Replacing Nanobody Residues One at a Time Against an Sm Domain Protein

The target is an Sm domain-containing protein from Nosema bombycis, and the sequence shown may be one domain of it.

Target sequence: MKNGLVNFLKKLINESVSLETKDNLTIKGIIIKVDKFSNLHLKDVKIGDSNLEKLNIKGSNIRYIQFRENKI

Starting nanobody, numbered straight along the chain: QVKLEESGGGLVQAGRSLRLSCAASEHLSSLSSMGWFRQAPGKERESVAVIFIGQGILSYADSVKGRFTISRDNAKKTLYLQMNSLKPEDTAVYYCAAQSRDADDWDSWGQGTQVTVSS

Every structure and every outcome below is a structure prediction model's opinion of the interface; nothing here has been measured in a laboratory.

Trial 1. The first replacement is glutamate in place of Gln55, in the nanobody's second binding loop, CDR2. In the starting design, which serves as the first parent (the best design so far), Gln55 rests against the target's Leu5, a greasy residue on a helix near the start of the target chain. The modelled interface improves, so Glu55 is carried forward into the parent. The new side chain still rests against Leu5, and no new partner appears. The two side chains are nearly the same size, so the main change is a negative charge. The contacts do not show why that helps; a mild attraction to the target's lysines, two of which meet the nanobody's CDR3, is possible but unproven.

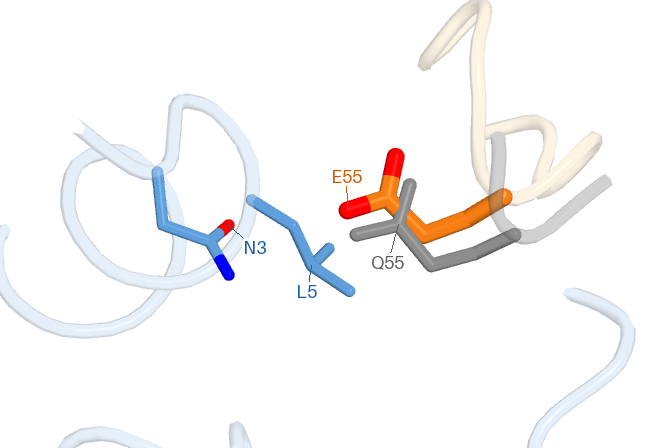
Glutamate in place of Gln55, with the old side chain in gray, the new one in orange and the target's Asn3 and Leu5 in blue. The close-ups each come from a single predicted structure, whose polar contacts are dashed; some don't hold up in repeat predictions, and the text doesn't count them.

Trial 2. Next comes tyrosine in place of Leu58, also in CDR2. In the parent, the leucine side chain lies against the target's Tyr64, while the backbone of the same residue hydrogen-bonds with the backbone of the target's Ile65. Both target residues belong to a strand, so this part of the nanobody runs alongside a strand edge. The replacement is predicted to be deleterious, and the parent is unchanged. The model does not settle on a reliable position for Tyr58, so there are no new contacts to read, and the reason for the decline stays open.

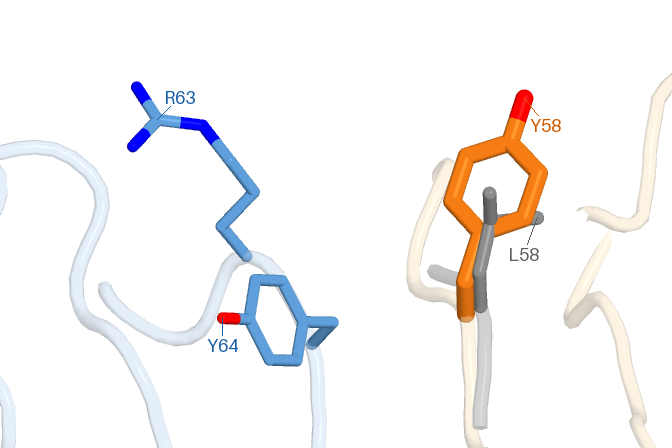
Tyrosine in place of Leu58, with the target's Arg63 and Tyr64 drawn.

Trial 3. The same position is now given lysine in place of Leu58. The starting point is as before: leucine against the target's Tyr64, and backbone pairing with Ile65. The modelled interface deteriorates, and the parent stays as it is. Yet the contacts survive: Lys58 still lies against Tyr64 and keeps the backbone pairing, and the nanobody's neighbouring Tyr60 even gains contact with Tyr64. What differs is the chemistry of the side chain. A positive charge has replaced a greasy group close to the target's Arg63, which is also positive, and repulsion between them is a plausible cost.

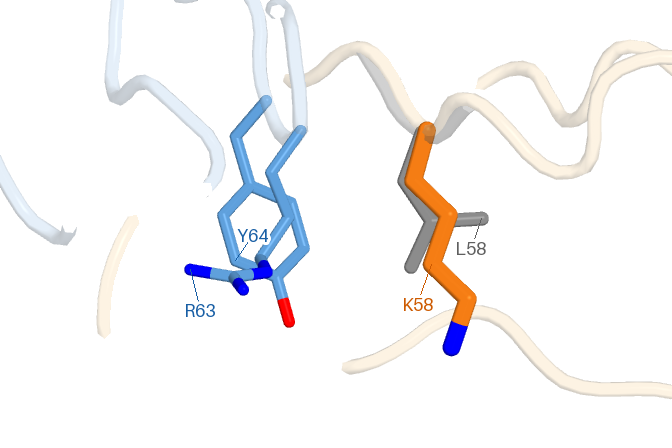
Lysine in place of Leu58, with the target's Arg63 and Tyr64 drawn.

Trial 4. The replacement here is methionine in place of Ile57, one residue earlier in CDR2. Ile57 sits in a greasy patch of the target made by Leu5 from the helix, Ile62 from a loop and Ile65 from the strand. The replacement is predicted to be deleterious, so isoleucine remains in the parent. Met57 touches the same three target residues, which means the list of contacts cannot account for the decline. Both side chains are greasy and similar in size, but methionine's is unbranched and more flexible, so it may fill the patch less snugly.

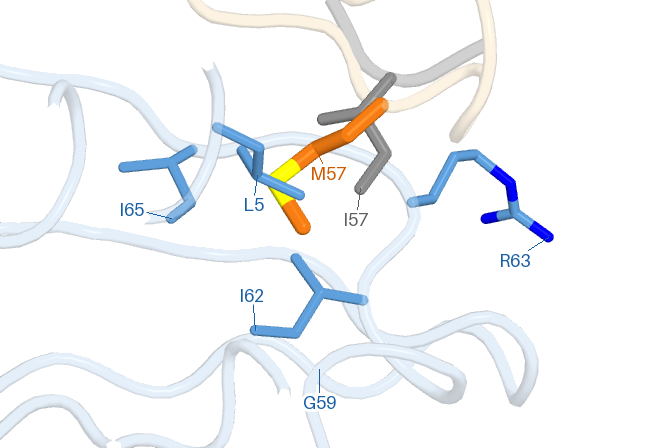
Methionine in place of Ile57, with the target's Leu5, Gly59, Ile62, Arg63 and Ile65 drawn.

Trial 5. Arginine is tried in place of Ser59, towards the end of CDR2. In the parent, this small serine is surrounded by the target's Phe8, Ile65 and Phe67, and its side chain hydrogen-bonds to the backbone of Ile65. The modelled interface deteriorates strongly, and serine is kept. The model finds no dependable placement for Arg59, so the old contacts cannot be assumed to persist. A likely reason is that a long, charged side chain is poorly suited to a spot lined mostly by greasy target residues.

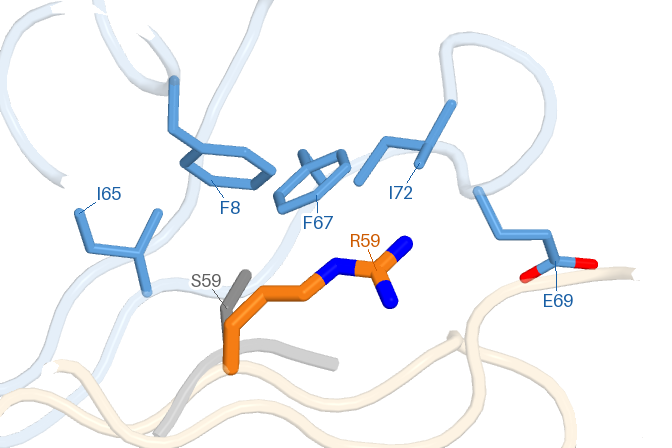
Arginine in place of Ser59, with the target's Phe8, Ile65, Phe67, Glu69 and Ile72 drawn.

Trial 6. Attention moves to the start of CDR2, with leucine in place of Phe52. The phenylalanine ring lies on the target's helix, in contact with Gly4, Leu5 and Phe8. The replacement is predicted to be strongly deleterious, and the parent does not change. Leu52 has no position that the model trusts. Leucine is still greasy, but it is smaller and lacks an aromatic ring, so it probably covers this stretch of helix less well.

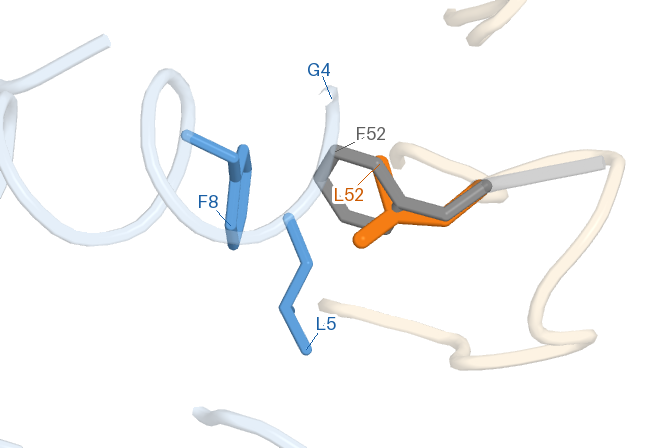
Leucine in place of Phe52, with the target's Gly4, Leu5 and Phe8 drawn.

Trial 7. Arginine now takes the place of Gly56, between Glu55 and Ile57 in CDR2. Glycine has no side chain, and in the parent it makes no lasting contact with the target. The modelled interface improves, and Arg56 joins Glu55 in the parent. The contacts offer little explanation. Arg56 only grazes the target's Arg63, a residue of like charge, and elsewhere the side chain of Ser59 loses its hydrogen bond to the backbone of Ile65. The gain is therefore best taken as a prediction without a visible cause.

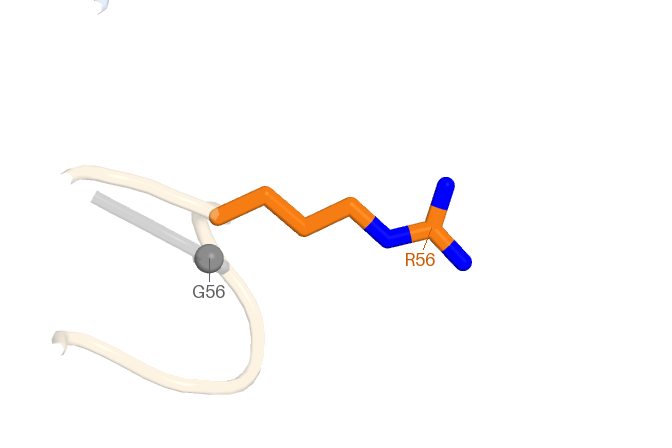
Arginine in place of Gly56, where no target residue is close enough to be drawn.

Trial 8. Position 52 returns, this time with alanine in place of Phe52. As before, the parent's phenylalanine covers the target's Gly4, Leu5 and Phe8. The modelled interface deteriorates strongly, and phenylalanine stays. No reliable pose emerges for Ala52. Alanine is greasy but tiny, so the likeliest loss is the broad surface that the aromatic ring offers to the helix.

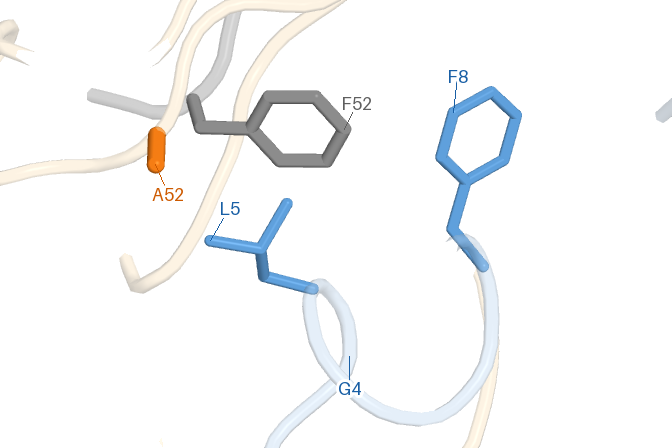
Alanine in place of Phe52, with the target's Gly4, Leu5 and Phe8 drawn.

Trial 9. The replacement is threonine in place of Asp104, in the third binding loop, CDR3. Here the nanobody meets the beginning of the target chain: the aspartate side chain lies against Lys2, and the backbone of residue 104 hydrogen-bonds to the target's Asn7. The replacement is predicted to be deleterious, and aspartate is retained. Thr104 keeps the backbone bond to Asn7 but no longer touches Lys2, and Ser59, over in CDR2, loses its contact with Ile65. Threonine is uncharged, so it probably gives up an attraction between the negative aspartate and the positive lysine.

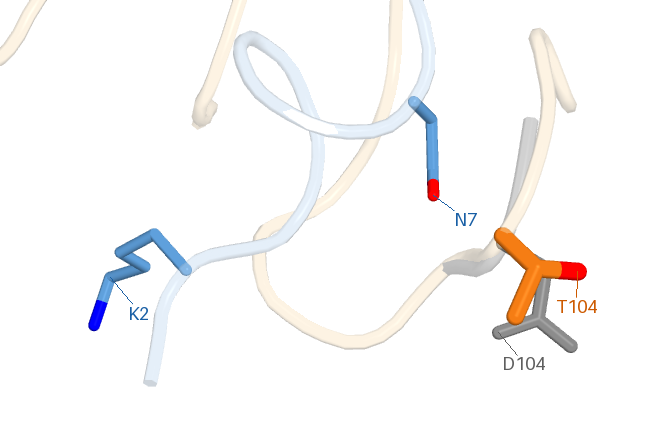
Threonine in place of Asp104, with the target's Lys2 and Asn7 drawn.

Trial 10. Leucine is placed at position 59 in place of Ser59. In the current parent, the serine touches the target's Phe8, Ile65 and Phe67, now without a side-chain hydrogen bond. The modelled interface deteriorates strongly, and the parent stands. Leu59 touches the same three residues, and the nanobody's Val50 and Trp106 gain contact with Phe8. Against that, Ile57 loses Leu5 and Ile65, and Leu58 loses Tyr64. Leucine is greasy enough for these surroundings, but it is much larger than serine, and the likely cost is that it pushes its neighbours out of place.

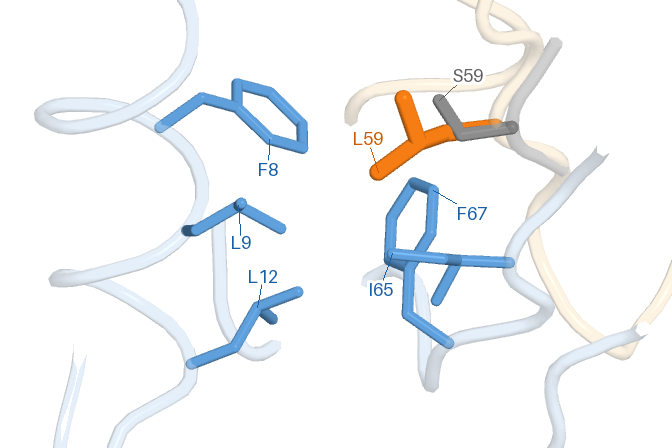
Leucine in place of Ser59, with the target's Phe8, Leu9, Leu12, Ile65 and Phe67 drawn.

Trial 11. Tyrosine is tried in place of Phe52. This is a small change on paper, since tyrosine is phenylalanine with a hydroxyl group added to the ring, and the parent's ring again covers the target's Gly4, Leu5 and Phe8. The replacement is predicted to be strongly deleterious, so Phe52 remains. The model cannot place Tyr52 with any certainty. The aromatic ring is still there, which points to the added hydroxyl as the probable problem: it is polar, and it takes up room beside a greasy part of the helix.

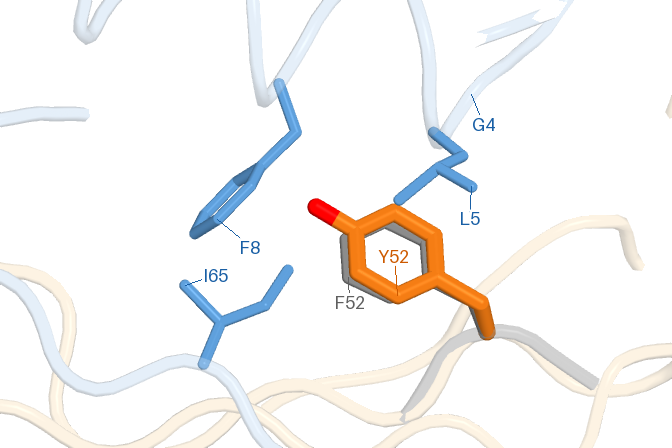
Tyrosine in place of Phe52, laid onto the earlier design's pose, with the target's Gly4, Leu5, Phe8 and Ile65 drawn.

Trial 12. The first binding loop, CDR1, has its turn, with glycine in place of Ser32. In the parent, this serine makes only a glancing contact with the target's Gly4. The modelled interface deteriorates strongly, and serine is kept. Gly32 has no trustworthy pose. Losing so light a contact seems too small a change to explain so large a decline, and the contacts suggest no better reason.

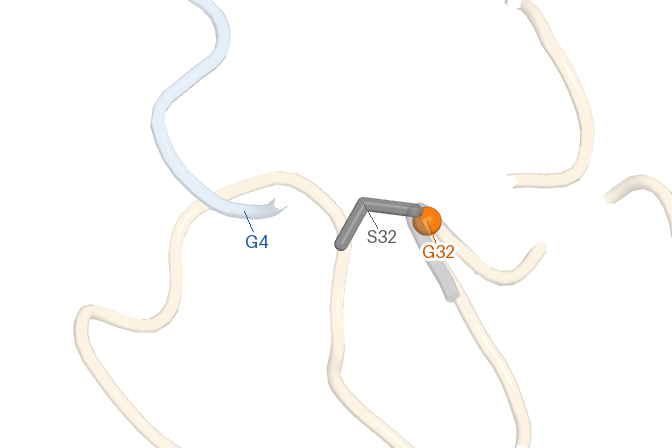
Glycine in place of Ser32, with the target's Gly4 drawn.

Trial 13. Alanine is introduced in place of Ser59. The parent's serine touches the target's Phe8, Ile65 and Phe67. The modelled interface improves greatly, and Ala59 enters the parent beside Glu55 and Arg56. Ala59 remains in contact with Phe8 and Phe67, while the contact with Ile65 drops out. The gain therefore does not come from touching more of the target. A plausible reason is polarity: alanine is about as small as serine but has no hydroxyl group to leave unpaired among greasy neighbours.

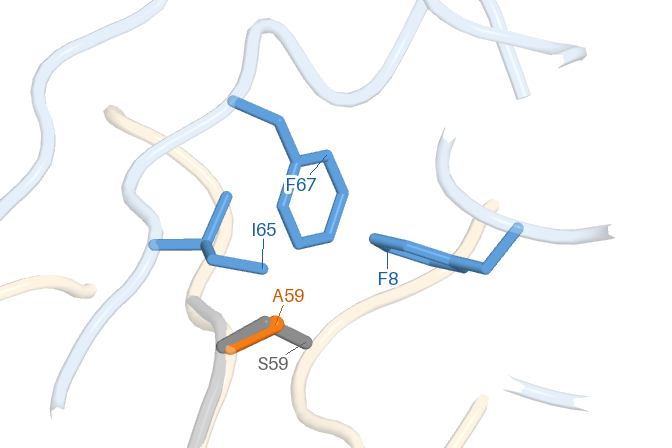
Alanine in place of Ser59, with the target's Phe8, Ile65 and Phe67 drawn.

Trial 14. Proline now replaces the new Ala59, which touches the target's Phe8 and Phe67. The replacement is predicted to be strongly deleterious, and alanine stays. Pro59 meets the same two phenylalanines, and there are gains nearby: Ile57 reaches the target's Gly59, Tyr60 reaches Tyr64, and Asp62 reaches Phe67. The losses are polar. Asp62 gives up its hydrogen bond to Gln66, and Asp104 gives up both its salt bridge with Lys2 and its backbone hydrogen bond to Asn7. Losing that pairing of opposite charges probably contributes to the decline.

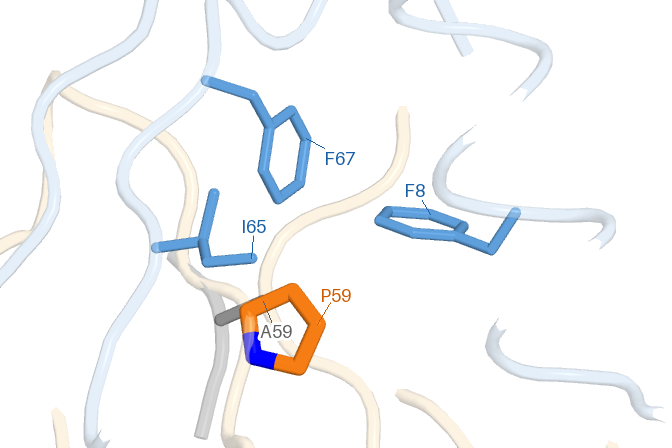
Proline in place of Ala59, with the target's Phe8, Ile65 and Phe67 drawn.

Trial 15. Tryptophan is tried in place of Leu58. In the parent, the leucine side chain lies against the target's Tyr64, and its backbone pairs with the backbones of Arg63 and Ile65. The replacement is predicted to be neutral, and the parent keeps leucine. Trp58 preserves the backbone pairing and the contact with Tyr64, and its larger side chain also reaches Arg63. That extra contact brings no predicted gain. It also shows that a bulky aromatic group can be tolerated here, so size alone is unlikely to explain the result with tyrosine.

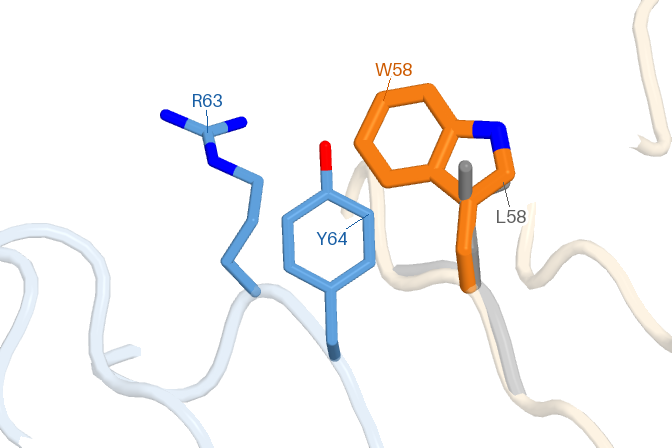
Tryptophan in place of Leu58, with the target's Arg63 and Tyr64 drawn.

Trial 16. Methionine is placed in CDR3 in place of Arg101, which brushes the target's Lys2 at the edge of the interface. The modelled interface is essentially unchanged, and the parent keeps arginine. Met101 brushes Lys2 just as lightly. With so little contact before or after, the swap from a charged to an uncharged side chain probably has little to act on.

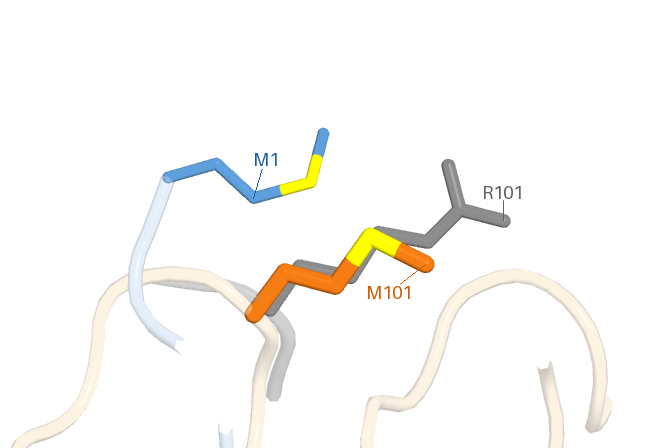
Methionine in place of Arg101, with the target's Met1 drawn.

Trial 17. Tryptophan is set in place of Phe52, whose ring covers the target's Gly4, Leu5 and Phe8. The modelled interface deteriorates strongly, and phenylalanine holds its place. Trp52 touches all three of the same residues, and Asp62 gains contact with Phe67, but Glu55 loses its contact with Leu5. Tryptophan is aromatic and mostly greasy, so the likely difficulty is its size, which may crowd this part of CDR2.

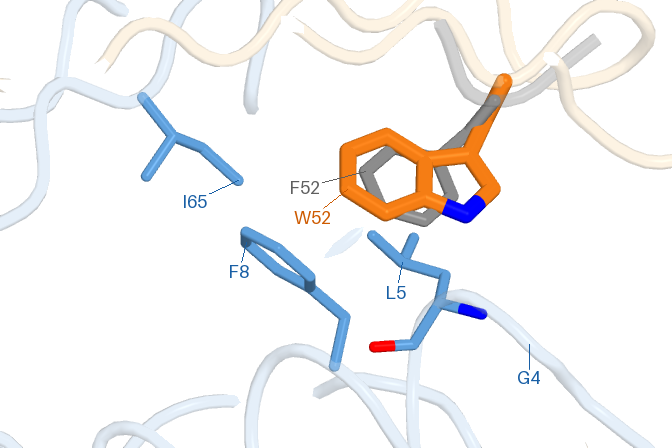
Tryptophan in place of Phe52, with the target's Gly4, Leu5, Phe8 and Ile65 drawn.

Trial 18. Methionine is tried again in place of Ile57, now in a parent that also carries Arg56 and Ala59. Isoleucine still touches the target's Leu5, Ile62 and Ile65. The replacement is predicted to be strongly deleterious, a larger decline than in trial 4, and isoleucine stays. Met57 once more reaches all three residues, so the contacts explain neither the decline nor its greater size. A looser fit by the more flexible side chain remains only a possibility.

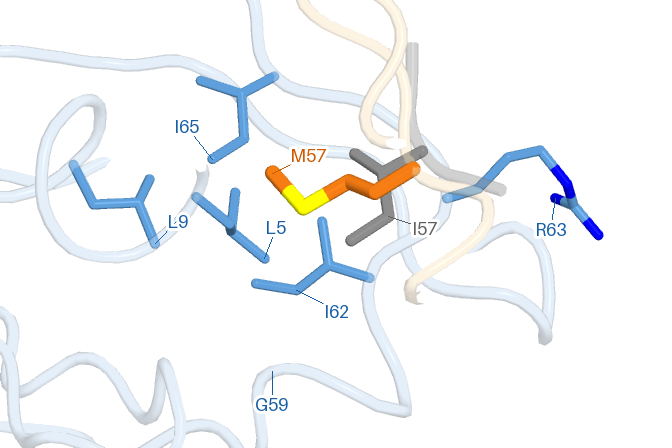
Methionine in place of Ile57, with the target's Leu5, Leu9, Gly59, Ile62, Arg63 and Ile65 drawn.

The overall best is the design reached in trial 13, with Glu55, Arg56 and Ala59 in place of Gln55, Gly56 and Ser59. Its modelled interface is far better than that of the starting design.

Final nanobody sequence: QVKLEESGGGLVQAGRSLRLSCAASEHLSSLSSMGWFRQAPGKERESVAVIFIGERILAYADSVKGRFTISRDNAKKTLYLQMNSLKPEDTAVYYCAAQSRDADDWDSWGQGTQVTVSS

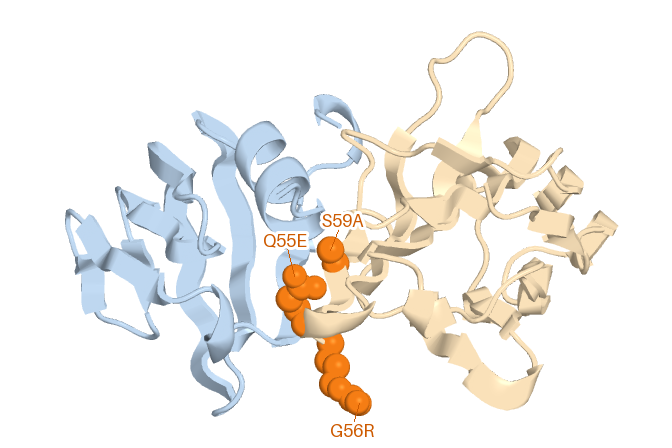
The whole final complex, with the target in pale blue, the nanobody in pale orange and the side chains that differ from the start shown as orange spheres.

What does this target want from a binder? The predictions favor a CDR2 that fits closely between the target's first helix and the strand running from Arg63 to Phe67. Position 52 calls for phenylalanine against Gly4, Leu5 and Phe8: leucine, alanine, tyrosine and tryptophan are all strongly disfavored, which suggests a need for an aromatic, greasy side chain of just that size. Position 57 favors isoleucine in the patch formed by Leu5, Ile62 and Ile65, and methionine loses in both parents.

Position 59 wants something small and greasy. Alanine is strongly favored there, while arginine, leucine and proline are strongly disfavored, even though leucine and proline keep contact with the phenylalanines. Position 58 is more forgiving: leucine and tryptophan come out level, whereas lysine and tyrosine are disfavored. Its backbone pairing with the strand continues through Tyr60 and Asp62 in the framework, a stretch worth preserving although no trial replaces those residues.

In CDR3, a negative charge at position 104 is favored opposite Lys2. Asp105 forms a similar salt bridge with Lys11, but it is never tested. Arg101 appears free to change, at least to methionine. Glutamate at 55 and arginine at 56 are each favored in the one comparison made, without a clear cause in the contacts, so they are safer to copy than to generalize. Serine at 32 is best left alone, though glycine is the only alternative tried.

The broader lesson is that touching more of the target is not enough. Several replacements keep or add contacts and are still predicted to be worse, so the size and polarity of a side chain need to suit its surroundings as well.